# Side-chain substitutions in a minibinder designed against enoyl-CoA hydratase

The target was a bacterial enoyl-CoA hydratase.

Target sequence: MSTTTTQPDGTGTPGQDTAQELLFEVKGHVAHLTLNRPKALNSISHDLDLRLQQAWQEINDNPDIWVAVLSASGDRAFCAGADVGGGPEAHASRLALGGGLTGIGGPLLKLKKPLIAAVHGYALGGGFELAMCADIIVAADTAQFGLPETKAGIIGECGVVHRAIRQLPHRIAMAMILTGERLGAQDALQYGLVNEVTSREELEAAAAAWAEKICAASPLAVQAAKHAALERAGYPLEVALATRFEPIEAYANSADSKEGPKAFAEKRKPVWSGR

Starting binder sequence: MNQKLLDFIIRVLALFLGKNGGKYKEAEEILEILEDEDESDENKVAKAARLYEIADKVLGQYEAAGDTSKDAIDNQDFLIMLIVQTYQLVKENQ

Predicted starting complex, target first:
Amino acid sequence: MSTTTTQPDGTGTPGQDTAQELLFEVKGHVAHLTLNRPKALNSISHDLDLRLQQAWQEINDNPDIWVAVLSASGDRAFCAGADVGGGPEAHASRLALGGGLTGIGGPLLKLKKPLIAAVHGYALGGGFELAMCADIIVAADTAQFGLPETKAGIIGECGVVHRAIRQLPHRIAMAMILTGERLGAQDALQYGLVNEVTSREELEAAAAAWAEKICAASPLAVQAAKHAALERAGYPLEVALATRFEPIEAYANSADSKEGPKAFAEKRKPVWSGR
Amino acid sequence: MNQKLLDFIIRVLALFLGKNGGKYKEAEEILEILEDEDESDENKVAKAARLYEIADKVLGQYEAAGDTSKDAIDNQDFLIMLIVQTYQLVKENQ
């Protein structure tokens, strides 16, 4: 399902923004999602959260989508968090199901396709968590990651601290959690949080290049590998090695599982069908 | 009126003013807004819209300055929180 790609009015006062809060467009095999609340620094409202949930489900269900790219409009922020005006039912439901702010990355919704986050400017609190839900992060040199909640006397109810301690060296993650200090793009690269740093102007092209690399491989094999890597990541190695992963077993019956060896034997590039 | 959102805005303002109370003209503007005793919902929405504009302007000054000191980062974080929450308060009361 596509959304209209309209430029938001960047000069109005609060409450005058009529543009859609999430832009969604499929180009080839790539779903492009754009957070589109620049006047609110692309923070997650209740409506934006629901639109994101619908978009994740469409990405999972559409066999023509092989990869997703998440970016944000405006020049200041990827996502500066979530507003606190959301009802207790919304927060409690997602936290109880382990899905994080937008629901992805836990039992509420597991995104089957690779996700690339193209991050510029502020990625704070729930916005930092959203970036860490991605499989690949490309960051503009302006990117600033942070967990400022404790400075305002609140504890984030999303999974951001759990992701931060798993995806960064322990002392780096704890400094962000305990003091609210920012992590800049080059340090994020050094500590392995992000895969690449670019200028702001080159960010979208770099994210597209990552999506192109992913799409050059068999999409069903990529999806099966992502599933296997993540489903037992917290388990002892022996348990992970003994686990049967249904997407890997199902791949053996796909047309693409036969295309790879055939293209190799014929000395040509494979042509993936996504089936 | 969303009281949870209003209470959070007041908390962040208090933290910002306690840190910066005599140092910025904008802090004095915020104090004037808080000292306005008209408790009508229309005035509260007008105050939130005015706070949004002040926070957006001052955040822009920090962004242009490029100051990475802890004090500058803390002030940016409070201003960002104000922008996010005042925007939402005004939108909810349209």

All structures, and the effect of each substitution on binding, were computed predictions rather than measurements.

## 1. V84I+Q85L+K91E

In binder helix 4, Val84 touched target Ser43 and Asp83, Gln85 contacted target Asp83 and Val84, and Lys91 paired with target Glu21 near Arg37. Carrying V84I+Q85L+K91E, the binder was predicted to bind better than the starting design, and all three were kept.

Ile84 rested against target Ser43 and Ala80, Leu85 gave up a hydrogen bond to the target backbone, and Glu91 paired with target Arg37, although near Glu21 and Asp83. The bulkier isoleucine or the exchanged salt bridge may have helped, but neither was tested alone.

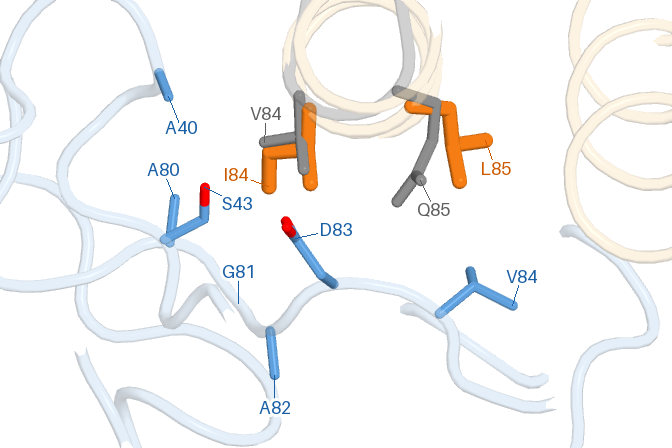
V84I and Q85L near target Ser43, Ala80, Asp83 and Val84, with old side chains gray, new ones orange and target residues blue. These views use one predicted model apiece and draw its polar contacts as dashes; the description keeps to bonds found in a majority of the models.

## 2. D7E+E37D

Neither Asp7 in binder helix 1 nor Glu37 in a binder loop made lasting contact with the target. The D7E+E37D candidate was modelled to be about as good a binder as the best design so far, and was not adopted. Both new residues kept their charge and stayed off the interface, which probably explained the result.

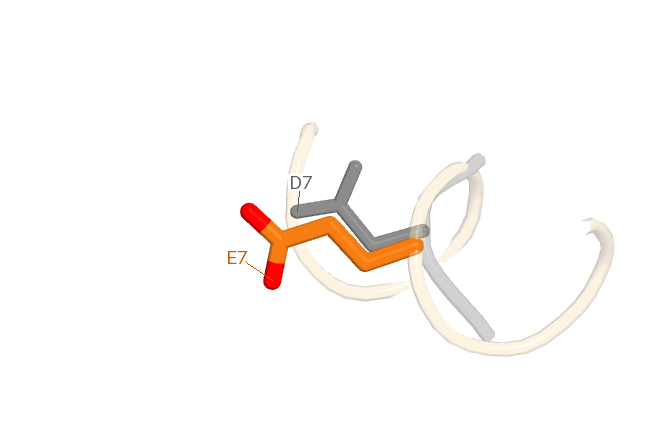
D7E, with no target residue near enough to draw.

## 3. D74Y+M81A

In binder helix 4, Asp74 formed a salt bridge with target Lys151, and Met81 lay against target Pro148 and Ala152. D74Y+M81A was predicted to be a large setback and was discarded.

Tyr74 touched target Lys151 without pairing its charge, Ala81 fell short of the target, and binder Phe8 lost its packing. Removing the salt bridge, the long hydrophobic side chain or both probably loosened the interface.

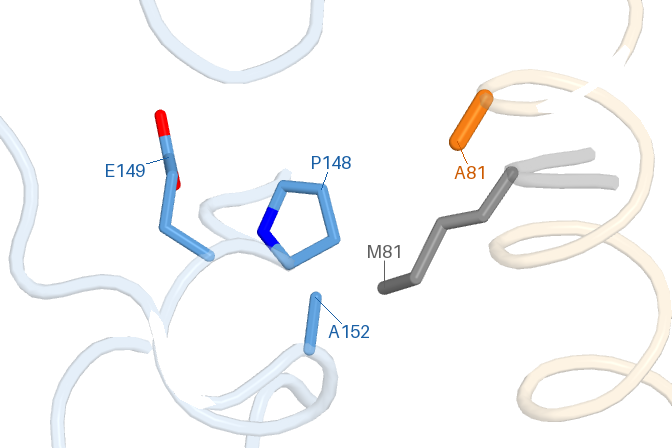
M81A beside target Pro148, Glu149 and Ala152.

## 4. K4L+Y52F+E91F

Binder Lys4 touched target Val84, Tyr52 in helix 3 hydrogen-bonded to the backbone of target Lys39, and Glu91 paired with target Arg37. Relative to the best design so far, K4L+Y52F+E91F greatly weakened the predicted association and was rejected.

Leu4 and Phe91 had no stable partners, while Phe52, lacking the hydroxyl, only grazed target Lys39. The greasier side chains apparently sacrificed polar bonds without gaining any packing in return.

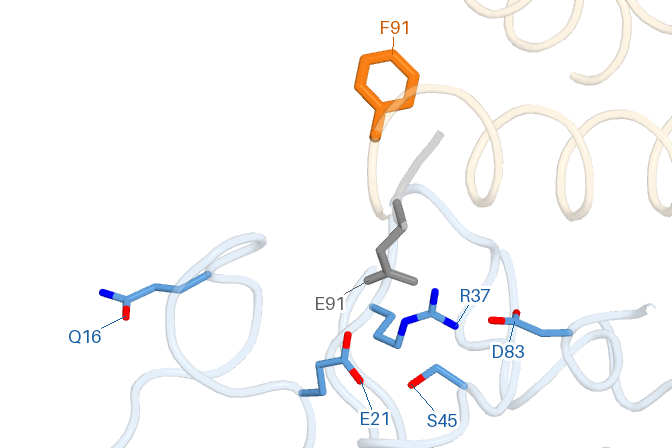
E91F near target Glu21, Arg37 and Asp83.

## 5. K4E+E37D

Lys4, early in binder helix 1, lay against target Val84, whereas the binder's loop residue Glu37 was off the interface. With K4E+E37D, engagement with the target was expected to be enhanced, and this candidate became the best design so far.

Glu4 still touched target Val84, Asp37 remained unengaged, and binder Asp74 replaced Asp77 in packing against target Lys151. Because E37D had made little difference in candidate 2, K4E was the likelier contributor, though the contacts did not explain the gain.

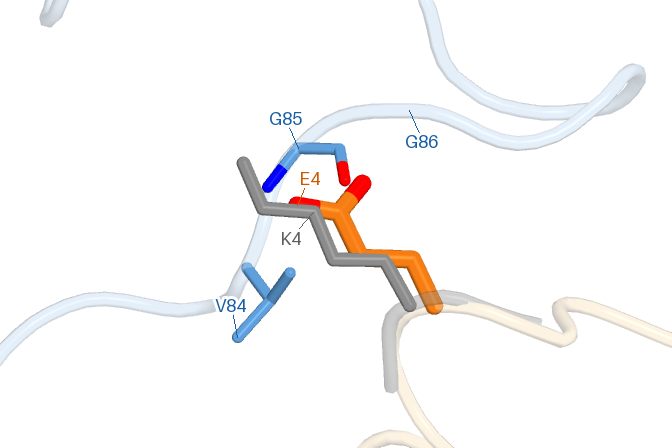
K4E beside target Val84, Gly85 and Gly86.

## 6. D56S+D77S+I80V

Binder Asp56 formed a salt bridge with target Arg76, as Asp77 did with target Lys151 and Arg182. Binder Ile80 sat on target Leu41, Tyr122 and Leu124. Carrying D56S+D77S+I80V, the binder was predicted to bind far worse than the best design so far.

Val80 kept the same partners, and the serines hydrogen-bonded to the two arginines. Neutral hydroxyls were probably poor replacements for carboxylates against this basic surface, although the smaller valine may also have contributed.

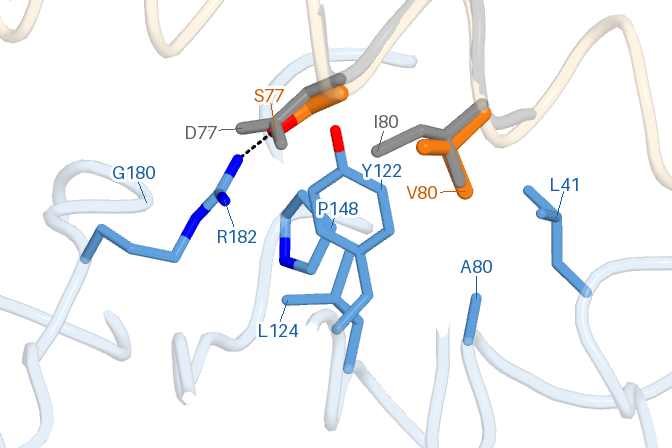
I80V and D77S near target Leu41, Tyr122, Leu124, Pro148 and Arg182.

## 7. L59Y+E91R

Leu59 in binder helix 3 lightly brushed target Leu41, Arg76 and Tyr122, while Glu91 paired with target Arg37. The L59Y+E91R candidate was computed to be a much poorer binder than the best design so far.

Tyr59 gained packing and a hydrogen bond with target Tyr122, but binder Glu63 lost those same interactions, and Arg91 formed no salt bridge. The tyrosine may simply have displaced an existing partner, leaving the charge reversal uncompensated.

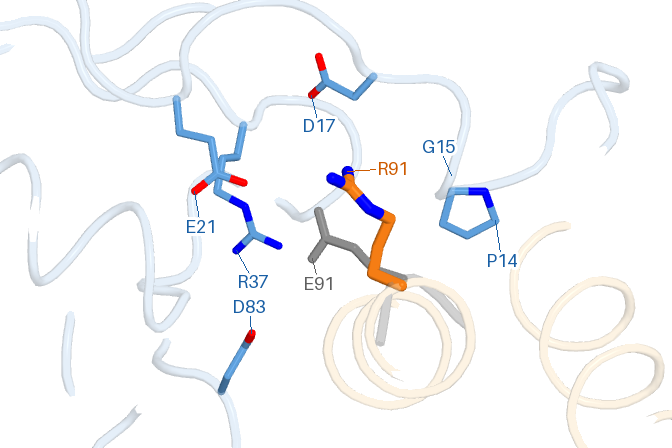
E91R near target Pro14, Asp17, Glu21 and Arg37.

## 8. Q76H+L85Y

In binder helix 4, Gln76 hydrogen-bonded to target Arg182, and Leu85 scarcely reached target Val84. In the prediction, Q76H+L85Y was a setback, and it was not retained.

Tyr85 settled against target Val84 and Ile154, whereas His76 lost the hydrogen bond. That loss may have outweighed the added packing, but the two effects were not separated.

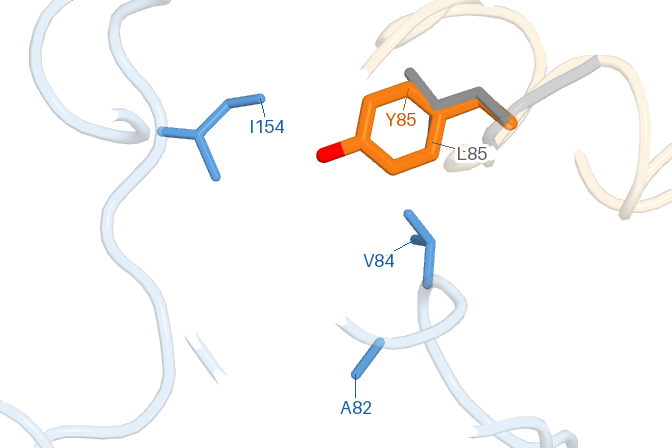
L85Y beside target Ala82, Val84 and Ile154.

## 9. N2H+F78R

Asn2, near the binder's amino terminus, grazed target Val84, and Phe78 in helix 4 covered target Lys151 and Ala152. Relative to the best design so far, N2H+F78R sharply weakened the modelled association.

Neither new residue held a contact, and binder Glu4, Leu5 and Phe8 came away from target Val84. Arginine plausibly fitted poorly because it replaced an aromatic face with a positive charge beside a target lysine.

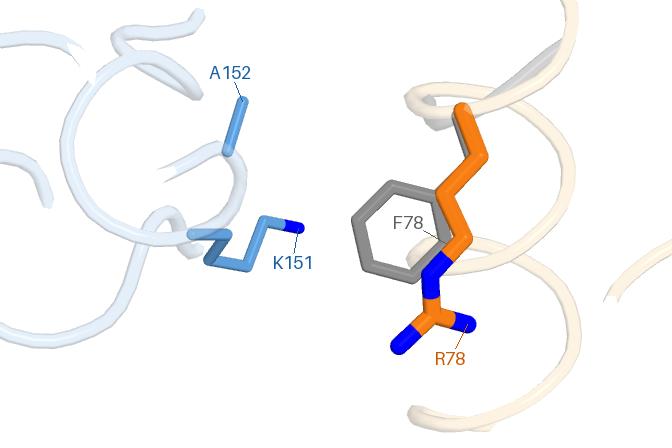
F78R next to target Lys151 and Ala152.

## 10. F8L+F78L+Q88L

Binder Phe8 leaned on target Val84, and Phe78 on target Lys151 and Ala152. Binder Gln88 touched target Asp83 and Val84, hydrogen-bonding to the latter's backbone. With F8L+F78L+Q88L, engagement was expected to be severely impaired.

The binder could not be placed reliably, so its new contacts were unknown. Leucine offered neither a broad ring nor a hydrogen-bonding amide, and either loss could have mattered.

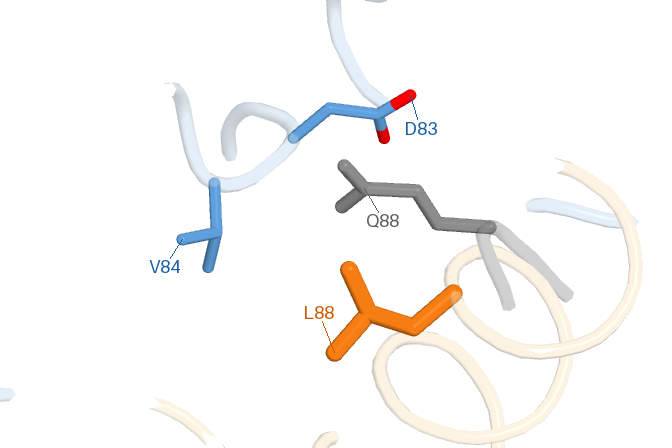
Q88L, overlaid on the earlier design's pose, near target Asp83 and Val84.

## 11. N2L+L15W

Binder Asn2 made marginal contact with target Val84, and Leu15 in helix 1 rested on target Ala152. Carrying N2L+L15W, the binder was predicted to bind much less well than the best design so far.

Neither replacement engaged the target consistently, and binder Glu4 and Leu5 lost target Val84. Tryptophan may have been too bulky for the space leucine had occupied.

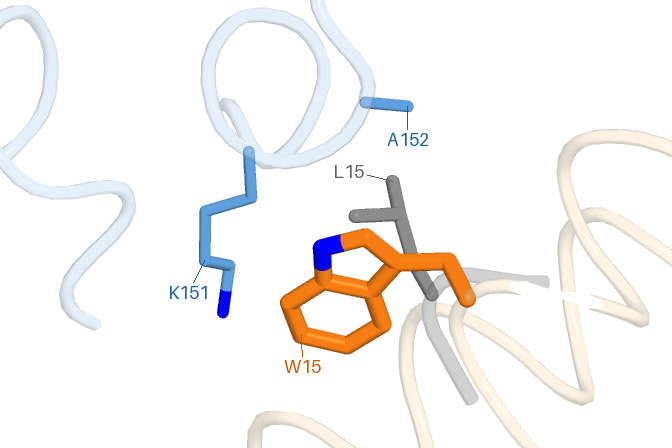
L15W beside target Lys151 and Ala152.

## 12. E4D+E63D+D74N

Binder Glu4 touched target Val84, and Asp74 paired with target Lys151. Glu63 in binder helix 3 formed a salt bridge with target Arg76 and both packed against and hydrogen-bonded to target Tyr122. The E4D+E63D+D74N candidate was modelled as a far worse binder than the best design so far.

Asp4 hardly reached its partner, Asp63 kept its polar bonds but lost the packing, and Asn74 made a hydrogen bond instead of a salt bridge. Although each substitution was conservative, together they seemed to remove needed reach and charge.

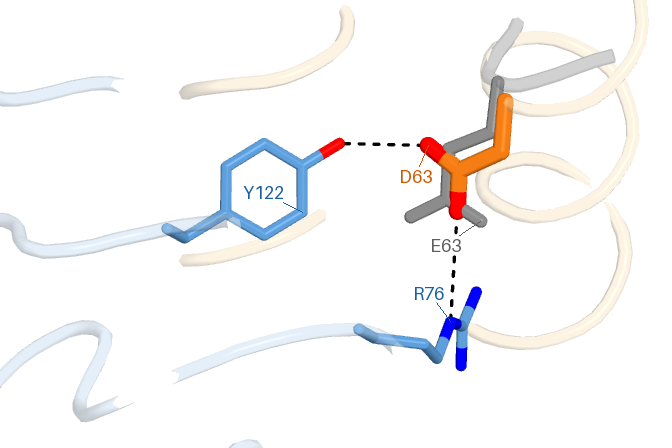
E63D with target Arg76 and Tyr122.

## 13. D77V+Y87V+E91L

Along binder helix 4, Asp77 paired with target Lys151 and Arg182, Tyr87 lay on target Lys39 and Ala40, and Glu91 paired with target Arg37. D77V+Y87V+E91L was computed to be a major setback.

No dependable arrangement of the complex emerged. Aliphatic side chains could not have sustained the salt bridges, a likely cost alongside the missing tyrosine ring.

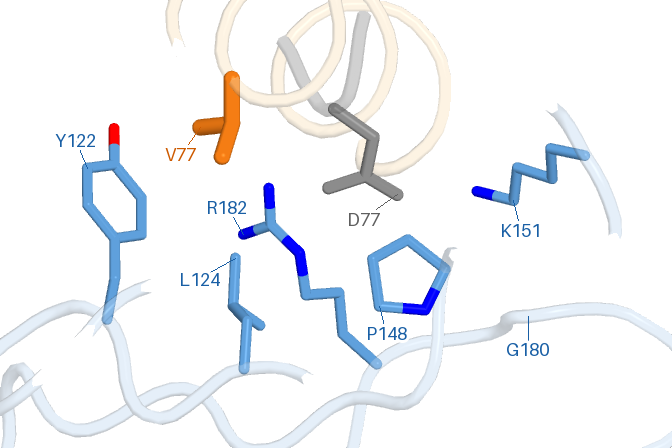
D77V, overlaid on the earlier design's pose, near target Pro148, Lys151 and Arg182.

## 14. M81V+L85I

Binder Met81 contacted target Pro148 and Ala152, while Leu85, one helical turn away, skimmed target Val84. Relative to the best design so far, M81V+L85I greatly weakened the predicted association.

The binding geometry was uncertain. Valine, like alanine in candidate 3, may have lacked methionine's reach, and two additional β-branched residues could also have destabilized helix 4.

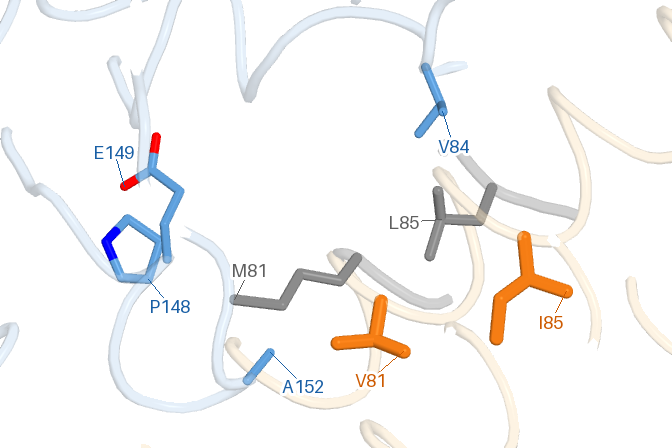
M81V and L85I, overlaid on the earlier design's pose, near target Val84, Pro148 and Ala152.

## 15. R11M+L59R+E63L

Arg11 in binder helix 1 hydrogen-bonded to the backbone of target Gly153. Binder Glu63 engaged target Arg76 and Tyr122, both of which binder Leu59 only brushed. With R11M+L59R+E63L, engagement was expected to be strongly impaired.

The modelled complex was too uncertain to assign contacts. Removing an acid and adding an arginine near target Arg76 could have turned attraction into repulsion, and Met11 could not have donated the side-chain hydrogen bond.

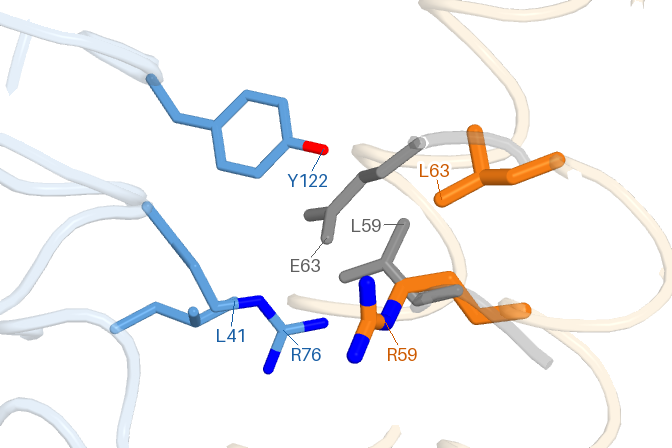
E63L and L59R, overlaid on the earlier design's pose, near target Leu41, Arg76 and Tyr122.

## 16. N2A+L59Y+D77R

Binder Asn2 and Leu59 touched the target only lightly, whereas Asp77 bridged target Lys151 and Arg182. Carrying N2A+L59Y+D77R, the binder was predicted to bind far more weakly than the best design so far.

No trustworthy placement was found. An arginine facing two positive target residues was a plausible cause, though L59Y had also appeared in the unfavorable candidate 7.

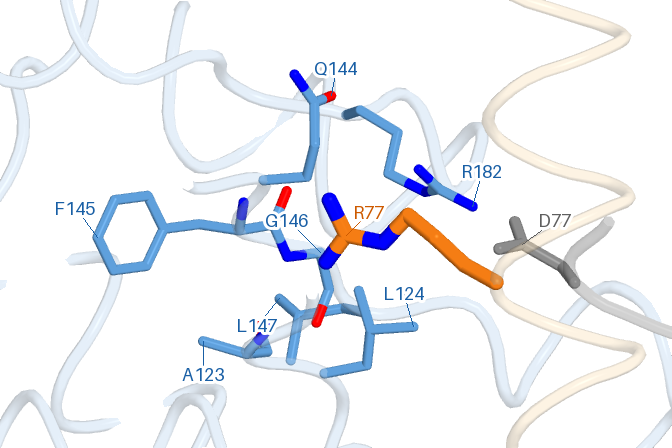
D77R, overlaid on the earlier design's pose, near target Leu124, Gly146, Leu147 and Arg182.

## 17. R11Y+E63K+I80V

Binder Arg11 bonded to the backbone of target Gly153, Glu63 engaged target Arg76 and Tyr122, and Ile80 covered target Leu41, Tyr122 and Leu124. The R11Y+E63K+I80V candidate was computed to be a far worse binder than the best design so far.

Tyr11 found packing and a backbone hydrogen bond at target Ala152, but Lys63 lost the glutamate's bonds and Val80 no longer reached target Leu124. Reversing the charge beside target Arg76 probably contributed.

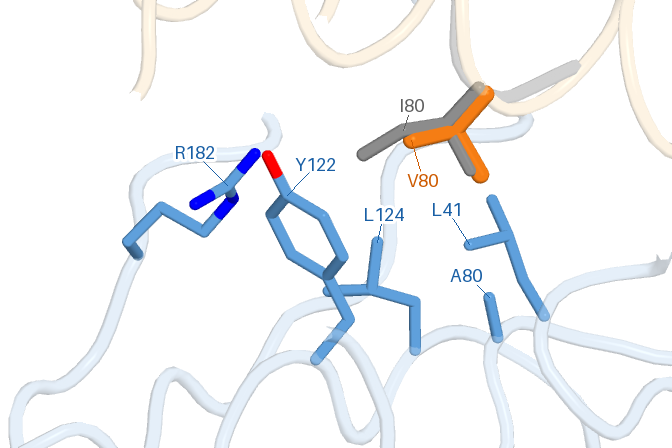
I80V near target Leu41, Tyr122 and Leu124.

## Final design and the target's preferences

The best design overall was candidate 5, which carried K4E+E37D+V84I+Q85L+K91E. Its interface was confidently modelled, and it was predicted to bind far better than the starting design.

Final binder sequence: MNQELLDFIIRVLALFLGKNGGKYKEAEEILEILEDDDESDENKVAKAARLYEIADKVLGQYEAAGDTSKDAIDNQDFLIMLIILTYQLVEENQ

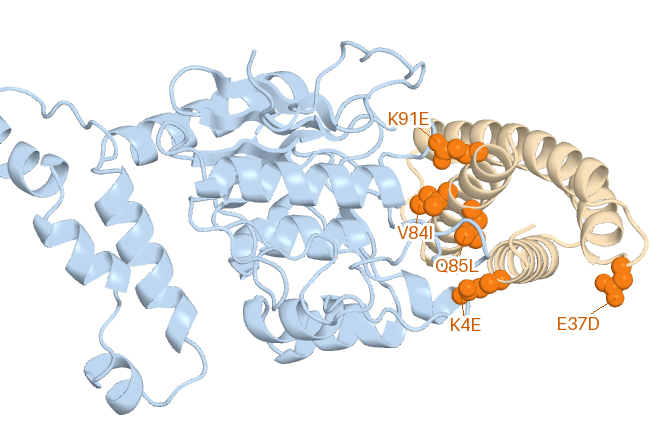
The final complex, with the target pale blue, the binder pale orange and side chains that differ from the start as orange spheres.

The predictions favored an interface built on binder helix 4, with a hydrophobic middle: an aromatic Phe78 against target Lys151 and Ala152, Ile80 and Ile83 on target Leu41, a long Met81 reaching target Pro148, Ile84 on target Ser43 and Ala80, and Tyr87 over target Lys39 and Ala40. Helix 1 added Glu4, Leu5 and Phe8 around target Val84, and a moderately sized Leu15 on target Ala152.

Around this packing, they favored binder acids facing the target's basic residues: Asp56 and Glu63 for Arg76, Asp74 and Asp77 for Lys151, Asp77 also for Arg182, and Glu91 for Arg37. Binder Arg11, Tyr52, Gln76 and Gln88 supplied hydrogen bonds.

The predictions disfavored candidates that neutralized or reversed those acids, shortened binder residues 63, 80 or 81, removed the ring at 78, enlarged residue 15, or exchanged hydrogen-bonding groups for hydrophobic ones. Because every candidate combined substitutions, these preferences remained inferences at the level of single positions.